The target is the DUF4174 domain-containing protein from unclassified Paraglaciecola.
Target sequence: MNKRGYVSWLMFLTGALSIGNTSAEDKLADFQWQHRVLITQLPSKDALAKWRAYFTYQQPDLAARKLVAFVQIDKTVYRLTPEQAQFTSVHLRQDILALLDRHPDTVLLIGLDGGIKEVYPLRDFSLEQVFADVDLMPMRKAEIGR
The starting parent sequence, an antibody Fv with VH and VL each numbered sequentially: VH: EVQLQQSGPELVKPGASVKMSCKASGYNILYYTMHWVKQKPGQGLEWIGYIIPIFDKTKYNEKFKGKATLTSDKSSSTAYMELSSLTSEDSAVYYCARGFSLDYWGQGTLVTVSA VL: DIVMTQSPATLSVTPGDRVSLSCRASQSVGEKLHWYRQKSHESPRLLIKYASQLHSGIPSRFSGSGSGSDFTLSINSVEPEDVGVYYCQNSYSGSLTFGSGTKLEIK

The two are predicted to dock like this:
Amino acid sequence: MNKRGYVSWLMFLTGALSIGNTSAEDKLADFQWQHRVLITQLPSKDALAKWRAYFTYQQPDLAARKLVAFVQIDKTVYRLTPEQAQFTSVHLRQDILALLDRHPDTVLLIGLDGGIKEVYPLRDFSLEQVFADVDLMPMRKAEIGR
Amino acid sequence: EVQLQQSGPELVKPGASVKMSCKASGYNILYYTMHWVKQKPGQGLEWIGYIIPIFDKTKYNEKFKGKATLTSDKSSSTAYMELSSLTSEDSAVYYCARGFSLDYWGQGTLVTVSA
Amino acid sequence: DIVMTQSPATLSVTPGDRVSLSCRASQSVGEKLHWYRQKSHESPRLLIKYASQLHSGIPSRFSGSGSGSDFTLSINSVEPEDVGVYYCQNSYSGSLTFGSGTKLEIK
């Protein structure tokens, strides 16, 4: 957590304000070692409300596992919960962009170390399976004393 | 407390269809998978499929494609299964159960197909 | 399709016995393996989820172990209420497959 040195927790809360700035800075880098990240691509905003409702209902379980979630729609990345931050997809890490573009019907799980841990087919995606996979991770087992 | 309440027993003729229900309480059915499981008398458990209601998505065991149809209704907190073209092989107890670990089960719906 | 093989088919025990039930998958399922007990004329009840996690409200005499393709359900000291059929089930690919069951009975 040291790109540009001056990265504060508050930049994630206001990250949408950087739309139009062409910095190559990876907006997800500030989550590394603090959060696990879910990210997927949706074809349009029509499904966004359902995805937000799905994640909001399960927010305590997401929070317990340090999970944050994003969706890319066109060139904009939206945070699902809380509904505050957005940014342009140019600020995604190149491997994430490549996977989302190559496999548009997948959900990516990014671990605390920033590595891609799972690739879920969107057709079979559920938060139940994500929570199970996270709970089997070594760092998660250490968090809950297992 | 999570509860799954299934509809009562059905006595039906071969060739007919039957639609059974599974009413959920104690949680919001939109946000969890609902699975259906078949058990013939004195036999083991066989997975039929699931629905995830918020996305209206289903997945079926290949053996039950064309036999079973899974739906749900948010306003009544109810999942449904319809079995079509019934034969004596469809006589069984049918359970609904929540999530991939099947952590809560309905009491079962007995279907008897009799000539 | 992943085939789940349970053994033994029937296990006759005396109350207080320590018993082990085996479940083998035809390919690795990681830890996505769950155990259920079905008493006569009842719905199945979840005992162990994800190979080793004791479900809420289940007595601590039950435990699960294993990963990959070989799994064990253990009952430290069998009680008369433990009579029933025990099933394993994998959820590895989002498709569920049950084993054929192990019937536990009291001598």
């Amino acid at each position: 957590m040291n790109k540009r040195g001056y990265v504060s927790w508050l930049m994630f809360l206001t990250g949408a304000l950087s739309i139009g700035n062409t910095s190559a800075e990876d907006k997800l880098a500030d989550f590394q070692w603090q959060h696990r990240v879910l990210i997927t691509q949706l074809p349009s905003k029509d499904a966004l409300a359902k995805w937000r409702a799905y994640f909001t209902y399960q927010q305590p379980d997401l929070a317990a596992r340090k999970l944050v979630a994003f969706v890319q729609i066109d060139k904009t990345v939206y945070r699902l919960t809380p509904e505050q931050a957005q940014f342009t997809s140019v600020h995604l890490r190149q491997d994430i962009l490549a996977l989302l573009d190559r496999h548009p019907d997948t959900v990516l799980l990014i671990g605390l170390d920033g590595g891609i841990k799972e690739v879920y087919p969107l057709r079979d995606f559920s938060l139940e399976q994500v929570f199970a996979d996270v709970d089997l991770m070594p760092m998660r087992k250490a968090e809950i004393g297992r | 407390e999570v509860q799954l309440q299934q509809s009562g027993p059905e006595l039906v003729k071969p060739g007919a269809s039957v639609k059974m229900s599974c009413k959920a309480s104690g949680y919001n059915i939109l946000y969890y998978t609902m699975h259906w499981v078949k058990q013939k008398p004195g036999q083991g458990l066989e997975w039929i499929g699931y629905i995830i209601p918020i996305f209206d998505k289903t997945k079926y065991n290949e053996k039950f494609k064309g036999k079973a149809t899974l739906t749900s209704d948010k306003s009544s907190s109810t999942a449904y299964m319809e079995l079509s073209s019934l034969t004596s092989e469809d006589s069984a107890v049918y359970y609904c159960a929540r999530g991939f670990s099947l952590d809560y089960w309905g009491q079962g719906t007995l279907v008897t197909v009799s000539a | 399709d992943i085939v789940m093989t349970q053994s033994p088919a029937t296990l006759s025990v005396t109350p207080g016995d320590r018993v082990s039930l085996s479940c083998r998958a035809s390919q690795s399922v990681g830890e996505k393996l769950h155990w259920y007990r079905q008493k006569s004329h009842e719905s199945p009840r979840l005992l162990i989820k994800y190979a080793s996690q004791l479900h809420s409200g289940i007595p601590s005499r039950f435990s699960g172990s294993g990963s990959g393709s070989d799994f064990t359900l253990s009952i430290n000291s069998v009680e008369p209420e433990d009579v029933g059929v025990y099933y394993c089930q994998n959820s590895y690919s989002g498709s569920l497959t049950f084993g054929s069951g192990t019937k536990l009975e009291i001598k």
Structures and binding effects here are all computed from models; none has been measured in an experiment.

Q: In the parent sequence, VH Tyr32 lies against the target's Glu128 and VL Tyr50 against its Ala132. How does the candidate VH Tyr32Asp + VL Tyr50His fare?

A: It scores far below the parent sequence, which stays. The model finds no reliable placement for the complex, so there are no new contacts to read. Nor can the pair show which edit matters.

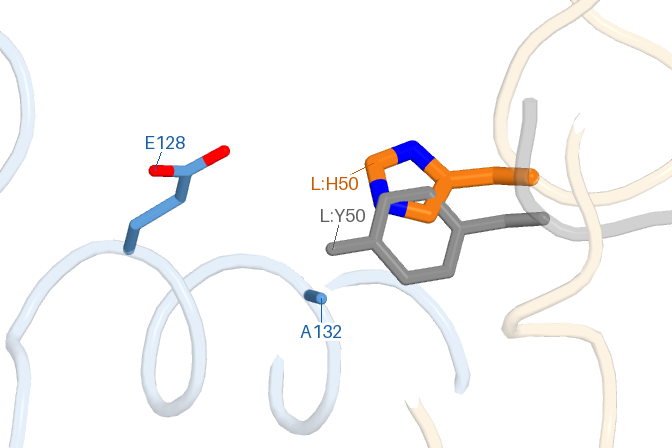
VH Tyr32Asp and VL Tyr50His, showing VL Tyr50His near target Glu128 and Ala132, with the old side chain gray, the new one orange and the target blue. Dashes in these pictures mark polar contacts in a single prediction; only those that persist from model to model count as bonds in the text.

Q: VL Glu31 rests on the target's Leu136 and forms a salt bridge with Lys141, while VL Tyr50 covers Ala132. What does VL Glu31Asp + VL Tyr50Lys do?

A: Predicted binding is greatly reduced, and the parent sequence stays. Again no dependable pose emerges. Asp keeps the negative charge but is shorter, so it may reach Lys141 less well; the share owed to Lys50 is unknown.

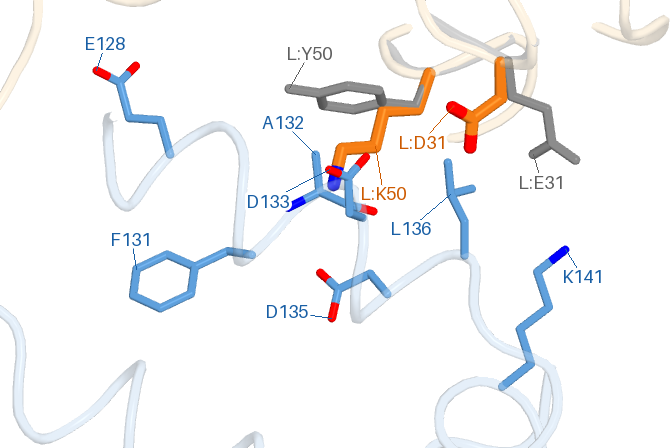
VL Glu31Asp and Tyr50Lys laid onto the earlier design's pose, near target Ala132, Leu136 and Lys141.

Q: Now VL Tyr50His is tried alone, at the position touching the target's Ala132. What happens?

A: Predicted binding is essentially unchanged, and the parent sequence is kept. His50 still lies against Ala132, and the backbone of VL Ser91 gains a hydrogen bond to the target's Gln129. His is also a flat ring, which probably lets it fill a similar role. His50 alone, then, does not account for the earlier collapse alongside VH Tyr32Asp.

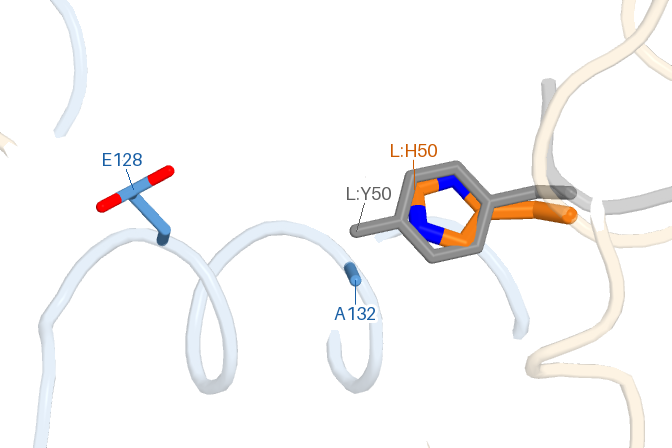
VL Tyr50His near target Glu128 and Ala132.

Q: VH Tyr31 sits against the target's Ala53, Tyr54 and Tyr57, and its backbone hydrogen-bonds to Gln58. VH Tyr27 only grazes Tyr57. What should one expect of VH Tyr27Phe + VH Tyr31Asp?

A: The modelled interaction gets much weaker, with no trustworthy pose, and the parent sequence stays. Asp31 puts a small charged group where an aromatic ring met two target tyrosines, a likely reason, though the edits were not separated.

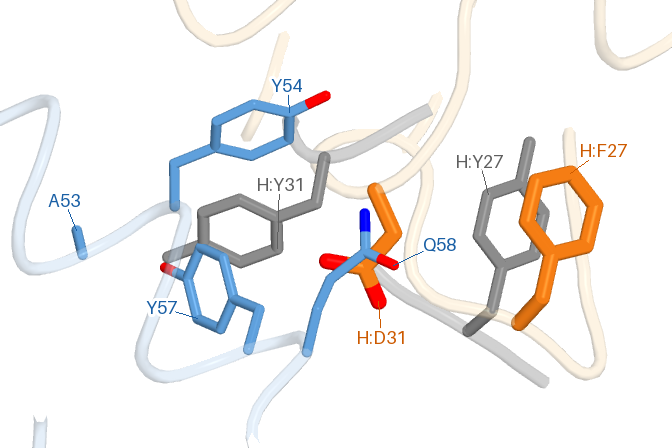
VH Tyr27Phe and Tyr31Asp near target Ala53, Tyr54, Tyr57 and Gln58.

Q: VH Tyr31 could instead keep its ring and lose only its hydroxyl, while VH Ile54, which covers the target's Lys50 and Tyr54, is trimmed. Does VH Tyr31Phe + VH Ile54Val help or hurt?

A: Neither, to any clear extent: it scores about level, and the parent sequence stays. Phe31 still covers Ala53, Tyr54 and Tyr57 but loses the backbone bond to Gln58; Val54 touches only Lys50. Contacts from VH Tyr32 and the VH Thr33 side chain to Glu128, and from VL Glu31 to Lys141, also vanish. The retained ring may help offset these losses.

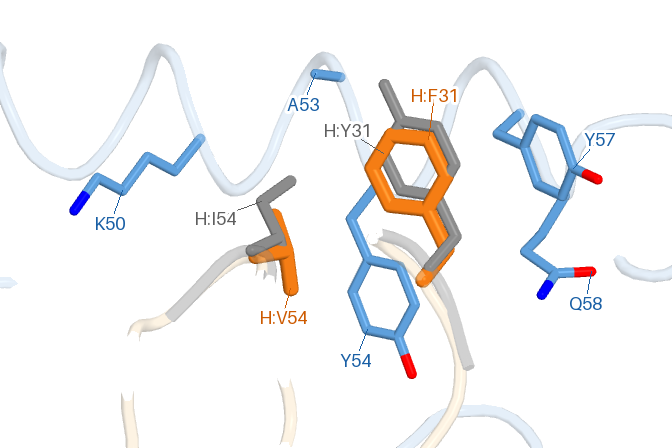
VH Tyr31Phe and Ile54Val near target Lys50, Ala53, Tyr54, Tyr57 and Gln58.

Q: VH Asn28 lies against the target's Tyr57 and hydrogen-bonds to it through its backbone, next to the Tyr31 contacts already described. What of VH Asn28Arg + VH Tyr31His?

A: The candidate is predicted to diminish binding, so the parent sequence stays. Arg28 still covers Tyr57 but loses the backbone bond. His31 keeps its bond to Gln58 and its contacts with Tyr54 and Tyr57, but not Ala53. The smaller, more polar His ring may cover this patch less well, though Arg28 could share the blame.

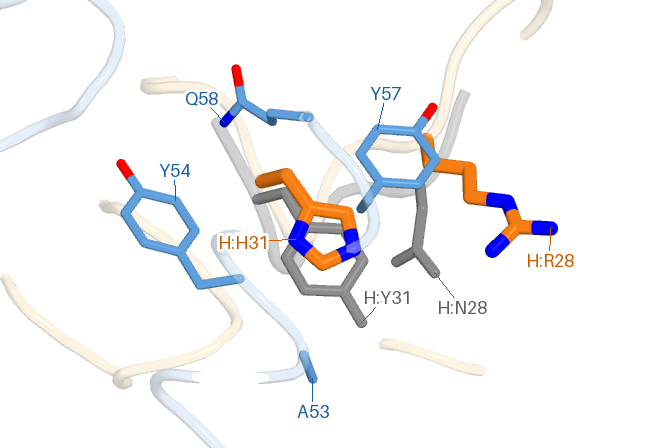
VH Asn28Arg and Tyr31His near target Ala53, Tyr54, Tyr57 and Gln58.

Q: VH Tyr32Asp returns, this time beside a Phe: VH Tyr31Phe + VH Tyr32Asp. The old residues touch the target's tyrosine patch and Glu128. How does it compare?

A: Predicted binding is about unchanged, and the parent sequence stays. Phe31 keeps its aromatic contacts, while Asp32 only skims Tyr57 and Gln58. VH Thr33 loses both bonds to Glu128, but the VH Ser101 backbone and the VL Tyr50 side chain each gain one. That exchange may balance the loss. Asp32 is therefore not ruinous in every setting.

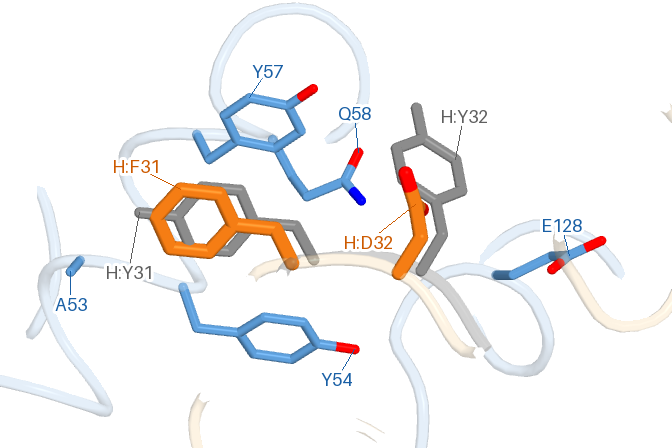
VH Tyr31Phe and Tyr32Asp near target Ala53, Tyr54, Tyr57, Gln58 and Glu128.

Q: VH Thr33 hydrogen-bonds to the target's Glu128 through both backbone and side chain. What does VH Thr33Lys alone do?

A: It scores about the same, so the parent sequence remains. Both bonds go, and Lys33 makes only slight contact with Asp124, Ser126 and Glu128. Its positive charge near two acidic residues may compensate for the lost bonds.

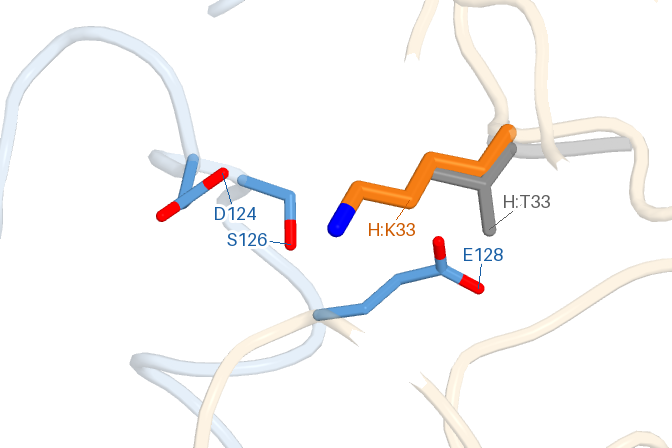
VH Thr33Lys near target Asp124, Ser126 and Glu128.

Q: A positive charge could also face Glu128 from VH position 32, where Tyr lies against it. Is VH Tyr31His + VH Tyr32Arg expected to help or hurt?

A: To hurt: predicted binding is reduced, and the parent sequence stays. Arg32 does form a salt bridge with Glu128, but His31 now rests only on Tyr57, though its backbone bond to Gln58 survives. The lost cover over Ala53 and Tyr54 may outweigh the new charge pair.

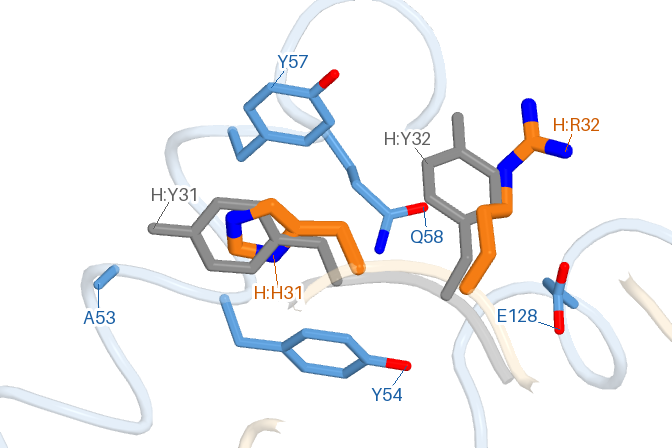
VH Tyr31His and Tyr32Arg near target Ala53, Tyr54, Tyr57, Gln58 and Glu128.

Q: VH Gly99 has no side chain and makes only faint contact with the target's Glu128. What does VH Gly99Ser do?

A: Predicted binding is improved, and Ser99 joins the parent sequence. Ser99 hydrogen-bonds to Glu128, and the VL Ser91 backbone bonds to Gln129, while VH Tyr32 and VL Gln53 lose packing contacts. A small polar group facing an acidic residue is a plausible reason, and here the edit stands alone.

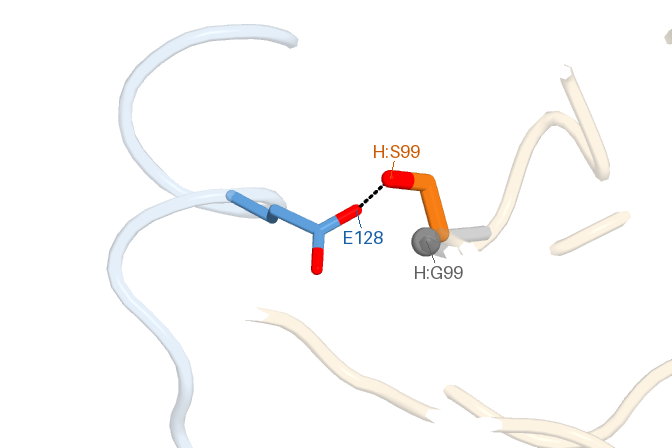
VH Gly99Ser near target Glu128.

Q: VH Ile52 lightly touches the target's Phe125 and Ser126. With Ser99 in place, what does VH Ile52Pro do?

A: The candidate scores far below the parent sequence, which stays. Pro52 holds no steady contact. The neighbouring VH Pro53 gains contacts with Tyr54 and Ser126, but VH Thr33 loses its side-chain bond to Glu128 and VH Phe55 its hold on Lys50. Proline's rigid ring probably disturbs the loop.

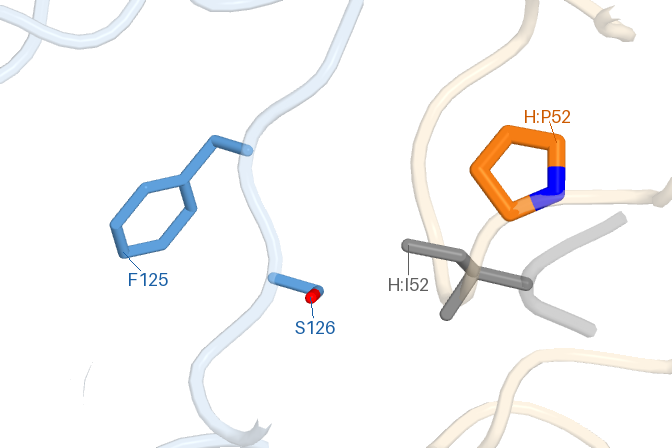
VH Ile52Pro near target Phe125 and Ser126.

Q: VH Phe100 covers the target's Glu128 and Gln129 and bonds to Glu128 through its backbone; VL Lys32 forms a salt bridge with Asp133. What follows from VH Phe100Asn + VL Lys32Arg?

A: The modelled interaction gets much weaker, and the parent sequence stays. Arg32 keeps the salt bridge, whereas Asn100 retains only a hydrogen bond to Gln129. Loss of the large aromatic side chain is the likelier cause, but the two edits were never tested apart.

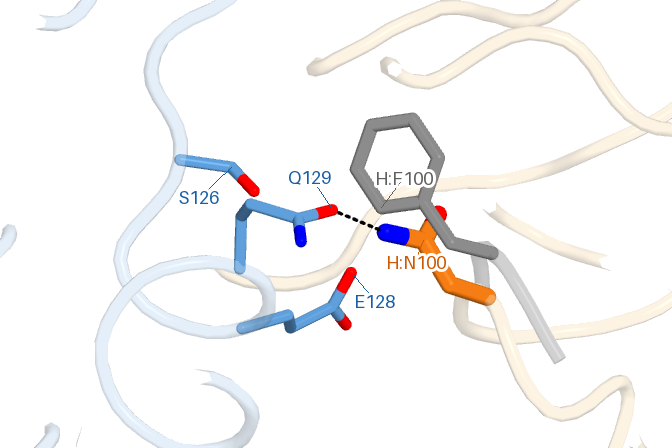
VH Phe100Asn, from the candidate with VL Lys32Arg, near target Ser126, Glu128 and Gln129.

Q: In the current parent sequence, VH Tyr31 still covers Ala53, Tyr54 and Tyr57, and VL Gly94 skims Gln129. Does VH Tyr31Phe + VL Gly94Leu change much?

A: No, predicted binding is about unchanged, and the parent sequence stays. Phe31 keeps the same cover and regains the backbone bond to Gln58. Leu94 rests on Gln129, but VH Phe100 and VL Ser91 lose their own contacts there, so the new contact may simply replace old ones.

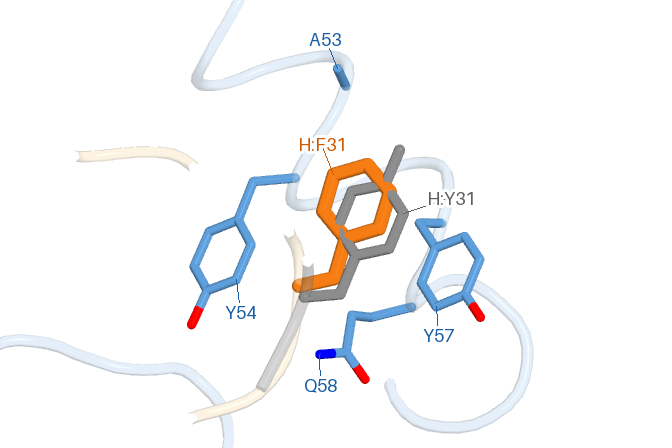
VH Tyr31Phe, from the candidate with VL Gly94Leu, near target Ala53, Tyr54, Tyr57 and Gln58.

Q: VH Ile52 grazes Phe125 and Ser126, while VH Lys57 lies against the target's Arg123 and its side chain bonds to the backbone of Phe125. What does VH Ile52Leu + VH Lys57Thr do?

A: The pair is predicted to boost binding, and both edits are carried forward. Leu52 now rests on Ser126, and Thr57 only brushes Arg123. Removing a positive charge beside Arg123 may ease repulsion, though either edit could be responsible.

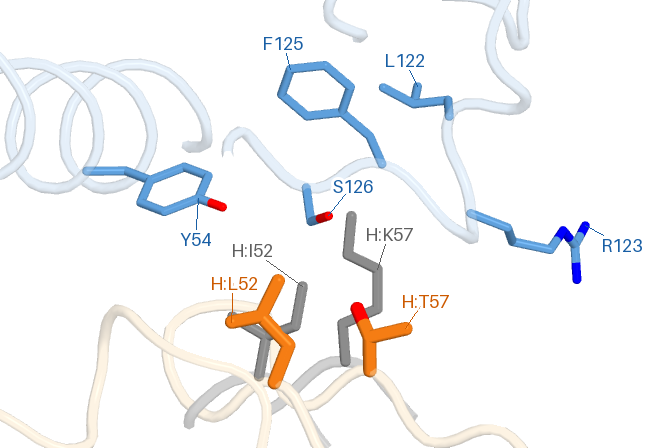
VH Ile52Leu and Lys57Thr near target Tyr54, Leu122, Arg123, Phe125 and Ser126.

Q: VH Ile54 covers Lys50 and Tyr54, and VL Tyr50 covers Ala132. How does VH Ile54Val + VL Tyr50Leu score on this parent sequence?

A: It scores above it, and both edits are kept. Val54 holds both old contacts. Leu50 touches Ala132 and now Leu136, a greasy match that may contribute. VH Tyr32 also gains contact with Gln58, and the VL Gln53 side chain bonds to the backbone of Asp135. The edits' separate effects remain unknown.

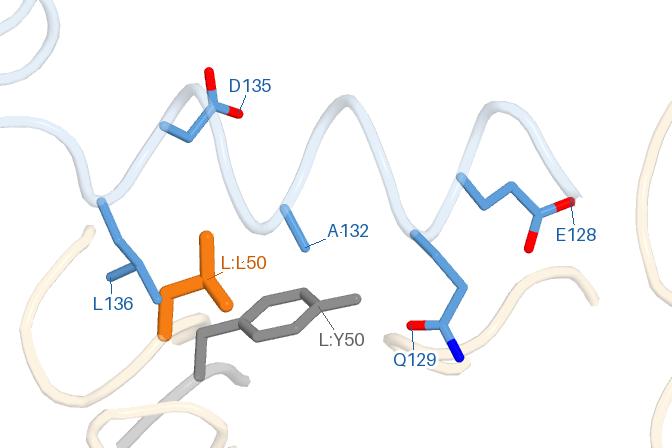
VL Tyr50Leu, from the candidate with VH Ile54Val, near target Glu128, Gln129, Ala132, Asp135 and Leu136.

This last candidate is the best of the run, predicted to bind far better than the start. It carries VH Ile52Leu + Ile54Val + Lys57Thr + Gly99Ser and VL Tyr50Leu.
Final sequence, VH and VL: VH: EVQLQQSGPELVKPGASVKMSCKASGYNILYYTMHWVKQKPGQGLEWIGYILPVFDTTKYNEKFKGKATLTSDKSSSTAYMELSSLTSEDSAVYYCARSFSLDYWGQGTLVTVSA VL: DIVMTQSPATLSVTPGDRVSLSCRASQSVGEKLHWYRQKSHESPRLLIKLASQLHSGIPSRFSGSGSGSDFTLSINSVEPEDVGVYYCQNSYSGSLTFGSGTKLEIK

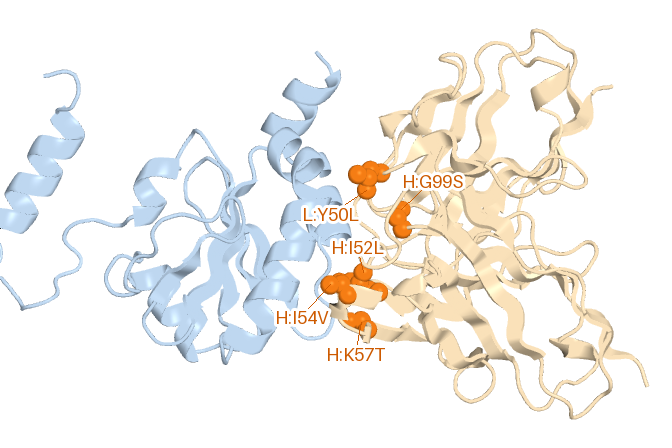
The whole final complex, with the target pale blue, the binder pale orange and the side chains that differ from the start shown as orange spheres.

What does this target want from a binder? The predictions favor an aromatic residue at VH 31, against Ala53, Tyr54 and Tyr57: Phe held level in three pairings, while candidates with His or Asp fell. They also favor keeping Phe100 over Glu128 and Gln129, and a small hydrogen-bonding side chain at VH 99, facing Glu128. At VH 52, Leu appears in an improved pair, whereas Pro alone is strongly disfavored. Val is acceptable at VH 54, and Thr at VH 57 came with a gain shared with Leu52.

On VL, position 50 accepts His, and Leu arrived with a gain beside Ala132 and Leu136; Lys appeared only in a failed pair. Keeping Glu31 opposite Lys141 and a positive charge at 32 opposite Asp133 looks prudent, though neither was tested alone. VH 32 depends on its surroundings, and a new salt bridge there did not rescue a weakened aromatic patch.